The starting design was a nanobody of 116 residues, modelled with all three CDR loops against a TIGR03067 domain-containing protein from a Planctomycetaceae bacterium.

Target sequence: MRVLTTAVVAGLLLAGSAFGEDAETAIKPKKIQGTWERRIEKENLKVVVVKIITPTHLAVFHQTDSNGHHTLQGHGGTYELKGNIFTEKYEFSSNENLIGKDSVSQLKLVGDELHQTWIDNGRPRATEVWTRVKSPKRD

Starting nanobody: EVQLQASGGGLVQAGGSLRLSCAASRSVLWIYESGWYRQAPGKQRELVASIDIVLDTNYPDSVKGRFAISRDNAENTVYLQMNSLKPEDTAVYYCNTRIHVSLRFWGQGTQVTVSS

Predicted starting complex, target first:
């Protein structure tokens, strides 16, 4: 007993066209590798943060000069990149309480900028914008 | 483990001033964000002041212009200067330091009581 054939040709349109192009866009791991920096300069404050991403590890260094007082701090470890979700897994740090912690962010590449939006308890918190540090020109 | 010790609370008349201190028990070599929060009985804890790694500050309108947060990285201490105090500022004040997005520490509260 067959009543009706509901043969609808569906699924010719890709779901990606319905979502736009900025959210949930996968990033190839090679694209985020390299050296990234953030710089902030005010009259009595200079902050330079460098993030170095290798195929297996990341390292971050915070250099702060404030009212003549200089500090250097750092942390790093391994990471996972799934789609555009980036998980940093800390294995070394100038602050021992960070060792063994994870942090999650959503990444977006915009030209030479890496936009990193931190996720805390499932909610976006802050976006940090990193600029790629380019290698010297070679022949 | 980093521990935060808040101090400087007390009883003060309206219009008066207090300075709160939040000292870390060991060197906190980098600080993502520090803040002061307050909680009155039966109320939720609310932000009173915050300061980030680049010393930018943020205040709710209820205290803007009266309260000032500052940080001494060499002393691992965050301060809250409270001026022109009002009875509605009466609360337990808590300090908080976030040294990374994933790592936050809270201090014990210090009572501030503002009499009319």
């Amino acid at each position: 007993m067959r009543v009706l054939t509901t043969a609808v040709v569906a699924g010719l349109l890709l779901a990606g066209s319905a979502f736009g192009e900025d959210a949930e866009t996968a990033i190839k791991p090679k694209k985020i590798q390299g050296t990234w920096e953030r710089r902030i300069e005010k009259e009595n404050l200079k902050v330079v943060v460098v993030k170095i991403i290798t195929p297996t590890h990341l390292a971050v260094f915070h250099q702060t000069d404030s009212n003549g007082h200089h500090t250097l701090q750092g942390h790093g470890g391994t990471y996972e990149l799934k789609g555009n979700i980036f998980t940093e897994k800390y294995e070394f740090s100038s602050n021992e309480n960070l060792i063994g912690k994870d942090s999650v962010s959503q990444l977006k590449l915009v030209g030479d900028e890496l936009h990193q939006t931190w996720i805390d308890n499932g909610r976006p918190r802050a976006t940090e914008v990193w600029t790629r540090v380019k290698s010297p020109k070679r022949d | 483990e980093v521990q935060l010790q808040a101090s400087g609370g007390g009883l003060v008349q309206a219009g008066g001033s207090l300075r709160l201190s939040c000292a870390a028990s060991r060197s906190v070599l980098w600080i993502y964000e520090s803040g002061w929060y307050r909680q009155a009985p039966g109320k939720q804890r609310e932000l009173v002041a915050s300061i980030d790694i680049v010393l930018d500050t943020n205040y709710p309108d209820s205290v803007k212009g009266r309260f000032a947060i500052s940080r001494d990285n060499a002393e691992n201490t965050v301060y809250l200067q409270m001026n022109s105090l009002k009875p509605e500022d009466t609360a337990v004040y808590y300090c908080n330091t976030r040294i990374h997005v994933s790592l936050r520490f809270w201090g014990q509260g210090t009572q501030v009581t503002v009499s009319s």

Numbering runs sequentially along each chain rather than by an antibody scheme. CDR1 lay against target H62 and Q73, CDR2 against I40, K42 and L45, and CDR3 across Y90, N95, N97, L98, W118 and D120. All structures and outcomes were computed, and none was confirmed by experiment. Each variant was built on and compared with the incumbent, the best design up to that point.

The first variant, R98→Y/S102→T in CDR3, had stronger predicted binding and became the incumbent. Binder position 98 exchanged a salt bridge with target D120 for packing and a hydrogen bond with R125. Binder T102 gave up serine's hydrogen bond to the target D102 backbone and packed on W118 and D120, plausibly helped by its extra methyl group. The pose also shifted, and neither change could be credited alone.

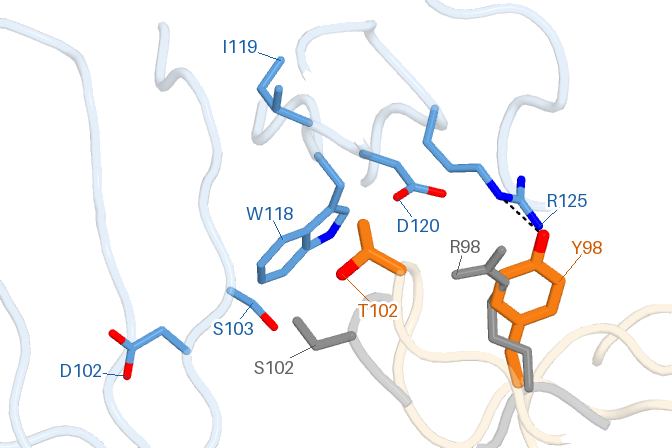
R98→Y/S102→T near target W118, D120 and R125, with old side chains in gray, new ones in orange and target residues in blue. Throughout, dashed lines are the polar contacts of just the one model drawn; the text goes by what most predictions agree on, which may be fewer bonds.

With L29→Q/H100→I, in CDR1 and CDR3, computed binding went down. Binder Q29 gained a backbone hydrogen bond to target Q73 but left T71. Isoleucine at 100 still packed on target Y90, yet could not reproduce histidine's hydrogen bonds to Y90 and S103 and lost W118, a likely cost.

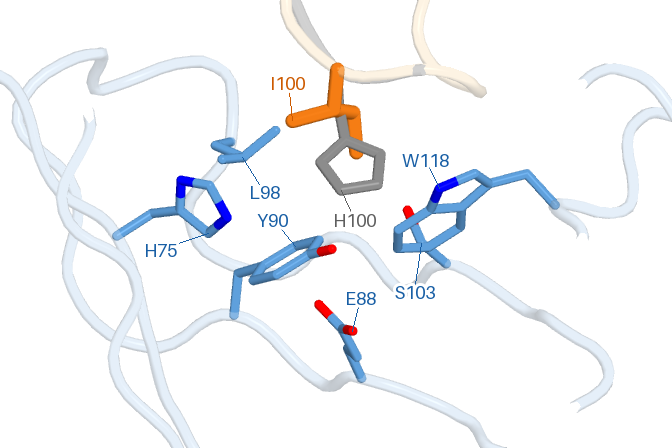
H100→I among target Y90, L98, S103 and W118.

V54→Y/I99→P, in CDR2 and CDR3, underperformed in silico. The tyrosine reached target R38 and V47, whereas proline only grazed N95, where isoleucine had packed on both N95 and N97. Proline's restricted backbone may have contributed to the accompanying shift in pose, in which binder Y32 lost target H62.

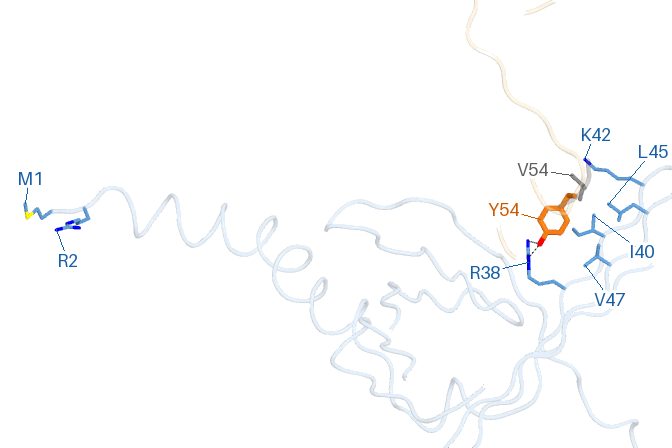
V54→Y beside target R38, I40, K42 and V47.

V54→Q/V101→F left predicted binding about the same, and the incumbent stayed. In CDR2, glutamine kept target I40 and the backbone hydrogen bond to K42 but stopped packing on K42. In CDR3, phenylalanine extended valine's contact with target W118 to A126 and E128. A gain and a loss may have cancelled.

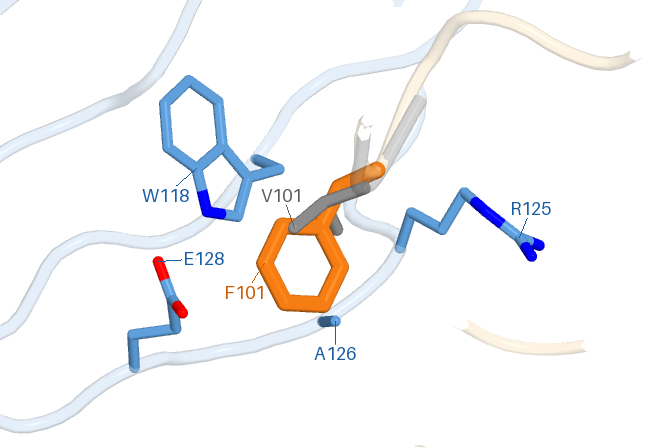
V101→F with target W118, R125, A126 and E128.

Computed binding went up with V101→W/L103→I, both in CDR3, and the pair was carried forward. Tryptophan covered target W118, A126 and E128 as phenylalanine had, and also hydrogen-bonded to E128, for which its indole NH is a natural donor. Isoleucine packed on target K101 just as leucine had, so tryptophan was the likelier contributor, although it was not isolated.

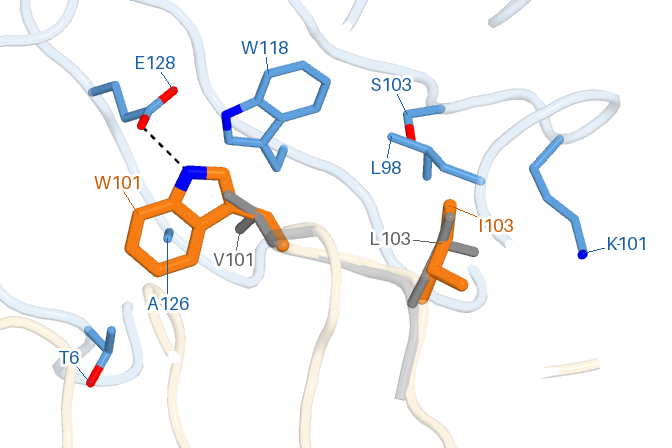
V101→W/L103→I near target K101, W118, A126 and E128.

W30→F/I53→F, in CDR1 and CDR2, outperformed the incumbent in silico and replaced it. Binder W30 had by then no consistent contact, and I53 only brushed target I40 and L45. In a shifted pose, F30 packed on target H62 and Q73, and F53 on V47, V49 and H62, while binder Y32 settled against H62 and H75. Aromatic rings appeared to suit this strand surface of valines and histidines.

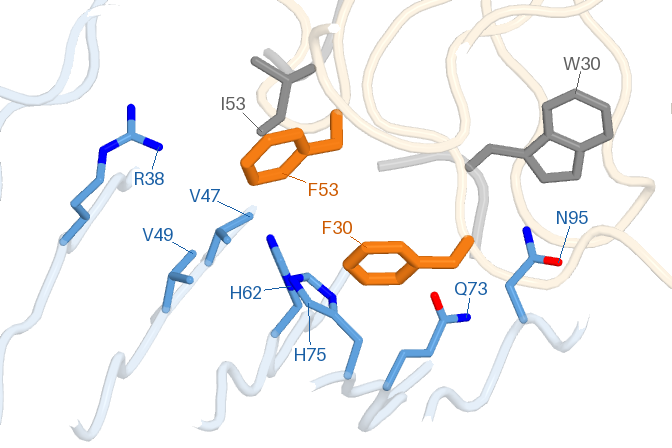
W30→F/I53→F with target V47, V49, H62 and Q73.

Predicted binding was weaker after the single CDR3 change W101→P. Proline retained target W118 and the backbone hydrogen bond to R125, but lost the packing on A126 and E128 and the hydrogen bond to E128. The indole's reach and polar NH therefore seemed to matter.

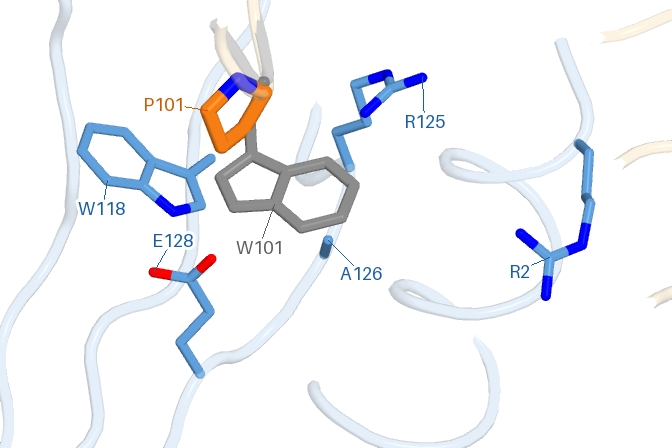
W101→P near target W118, R125, A126 and E128.

T102→R, at the next CDR3 position, sent computed binding sharply down. Threonine had packed on target D120; arginine instead lay against K101 and hydrogen-bonded to the D102 backbone. Elsewhere, binder E33 lost its salt bridge with target R125. A long, positive side chain probably fitted poorly here, particularly beside a lysine.

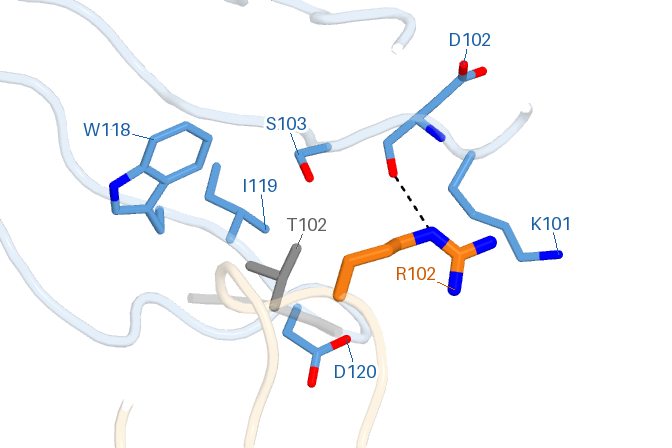
T102→R among target K101, D102, W118 and D120.

F30→Y/W101→E, in CDR1 and CDR3, underperformed by a wide margin in silico. Tyrosine, only a hydroxyl larger than phenylalanine, held no stable contact with target H62 or Q73. Glutamate formed a salt bridge with target R125 but surrendered the packing on A126 and E128 and brought negative charge close to E128. Either change could have been costly.

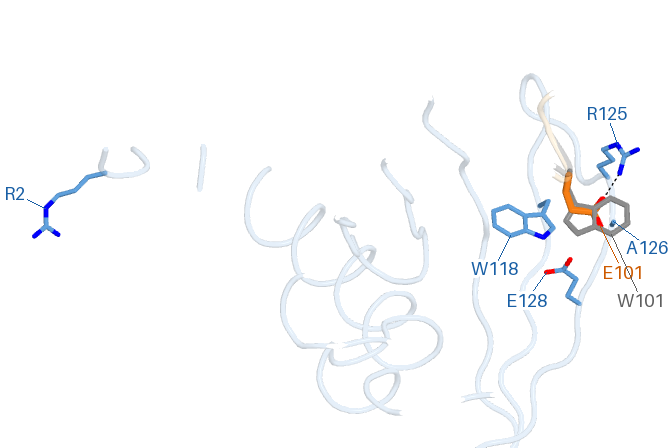
W101→E beside target W118, R125 and E128.

The CDR3 reversion Y98→R made little difference to predicted binding and was not kept. Arginine recovered the salt bridge with target D120 and still packed on R125, but lost tyrosine's hydrogen bond and placed like charges together. These effects may have balanced, suggesting that tyrosine was not essential in this background.

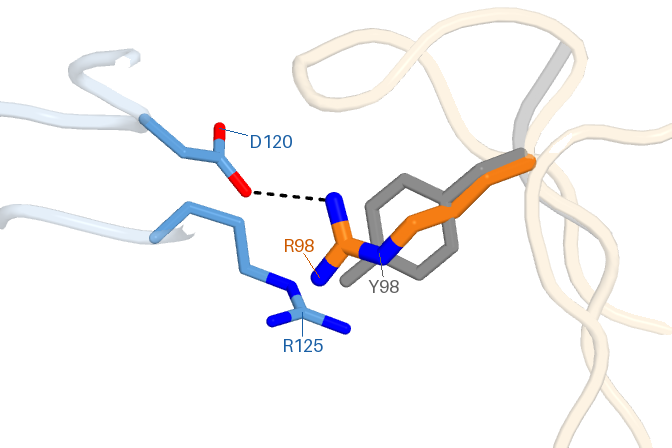
Y98→R with target D120 and R125.

For L29→K in CDR1, predicted binding was stronger, and the variant became the incumbent. Lysine packed on target S94 as leucine had and added a backbone hydrogen bond to N95, while binder I99 gained packing and a backbone hydrogen bond with N95. No salt bridge appeared, so the benefit probably came from better seating against this polar loop.

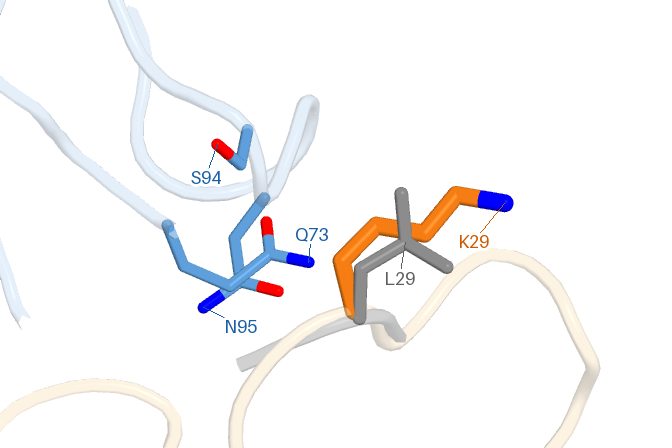
L29→K near target Q73, S94 and N95.

Computed binding fell steeply with L55→W/H100→N, in CDR2 and CDR3. Tryptophan extended leucine's contact with target L45 to T64 and S66. Asparagine preserved the hydrogen bonds to target Y90 and S103 but no longer packed on Y90 or W118, and binder K29 lost S94 and N95. Hydrogen bonding may not suffice at 100 without a ring, though the bulky tryptophan could also have displaced CDR1.

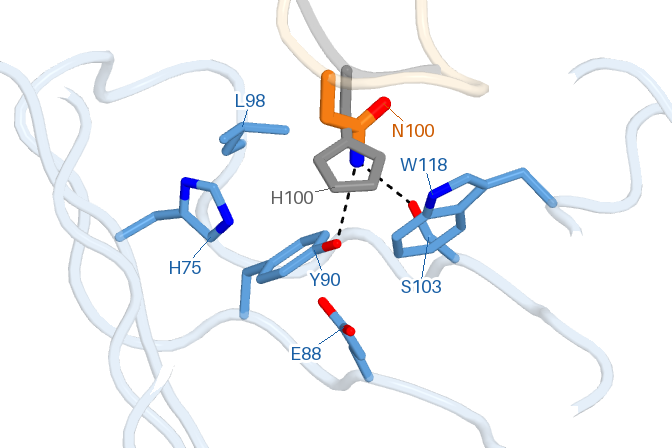
H100→N among target Y90, L98, S103 and W118.

Y32→R/Y98→M, in CDR1 and CDR3, gave much weaker predicted binding. Arginine abandoned tyrosine's packing on target H62 and H75 and its hydrogen bond to H62, forming a salt bridge with E128 close to the similarly charged R38. Methionine left target R125 for D120, and the pose moved. Since position 98 had tolerated an earlier substitution, suspicion fell more on the loss of binder Y32.

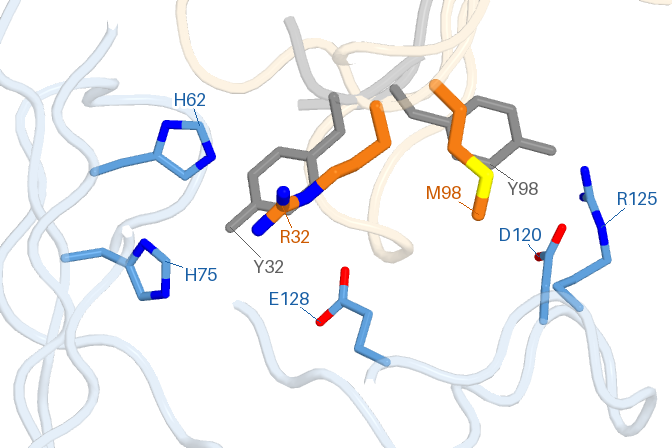
Y32→R/Y98→M near target H62, H75, D120, R125 and E128.

V28→S in CDR1 underperformed in silico. Valine had only skimmed target N95, and serine only skimmed Q73, so their own contacts explained little. Binder K29 and I99, however, lost their backbone hydrogen bonds to target N95, and K29 formed a salt bridge with E96. Valine may have helped indirectly by shaping the loop.

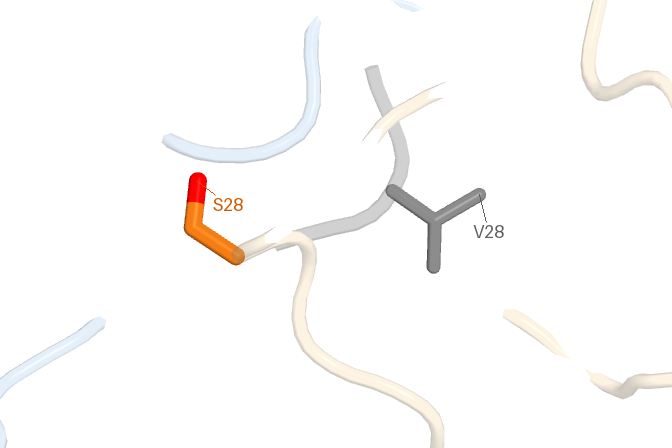
V28→S, with the old binder laid onto the new pose and no target residue near enough to draw.

With Y32→F/F53→S, in CDR1 and CDR2, predicted binding was far weaker. Phenylalanine at 32 still packed on target H62 but lacked the hydroxyl to hydrogen-bond with it, and lost H75. Serine at 53 made no lasting contact, presumably being too small and polar to cover target V47, V49 and H62.

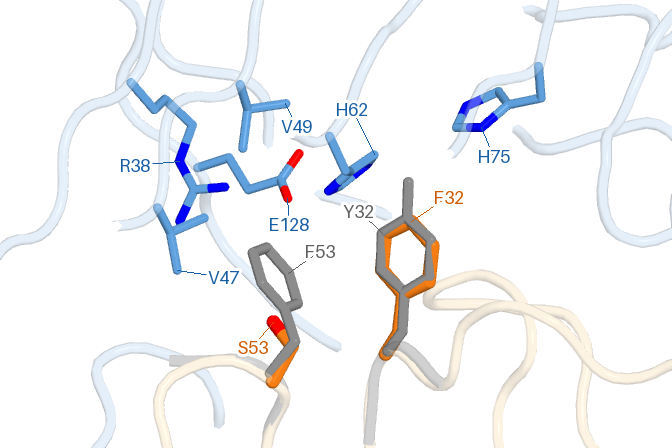
Y32→F/F53→S with target V47, V49, H62 and H75.

F53→S/I103→T, in CDR2 and CDR3, also drove computed binding far down. The incumbent's F53 had packed on target V47, V49 and H62, and its I103 on K101, but the variant could not be placed reliably enough to assign new contacts. Both variants carrying serine at 53 thus fared badly, implicating the lost ring without isolating it.

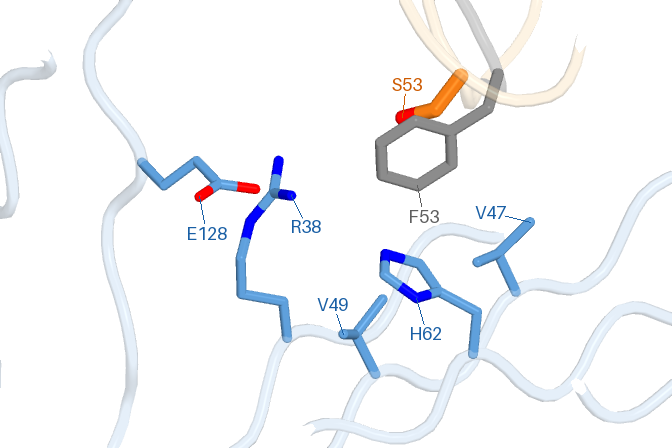
F53→S laid onto the earlier design's pose, near target V47, V49 and H62.

The best design overall was the L29→K variant, which carried L29→K/W30→F/I53→F/R98→Y/V101→W/S102→T/L103→I relative to the start. Its interface was modelled with confidence, and its predicted binding was far stronger than that of the starting nanobody.

Final nanobody: EVQLQASGGGLVQAGGSLRLSCAASRSVKFIYESGWYRQAPGKQRELVASIDFVLDTNYPDSVKGRFAISRDNAENTVYLQMNSLKPEDTAVYYCNTYIHWTIRFWGQGTQVTVSS

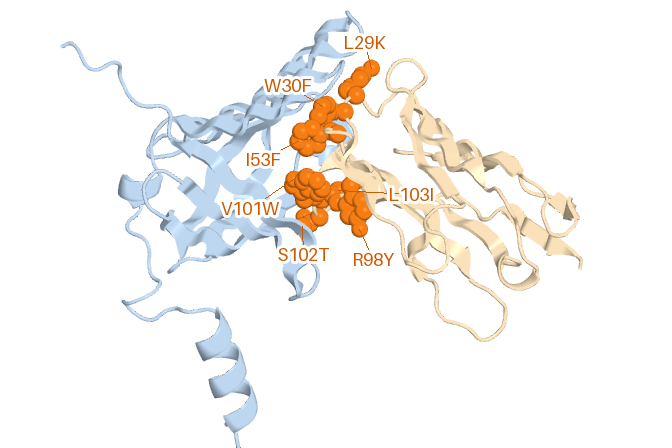
The final complex, with the target in pale blue, the binder in pale orange and side chains that differ from the start as orange spheres.

The predictions favored a binder that laid rings across this target's strands: F30, Y32 and F53 around target H62, H100 against target Y90, S103 and W118, and W101 over target W118, A126 and E128. At binder positions 32, 100 and 101, the preferred side chains combined packing with hydrogen bonding, although only 101 was tested alone. The models also favored a compact threonine at 102, and V28, K29 and I99 to seat the binder against the loop around target N95. Binder position 98 accepted tyrosine or arginine, and salt bridges from binder E33, D56 and R104 to target R125, K42 and D120 completed the interface. The predictions argued against arginine at 102, proline at 101, serine at 28 and, from paired changes only, a small polar residue at 53 or the exchange of a well-packed ring for a charge at 32 or 101, even where a new salt bridge formed.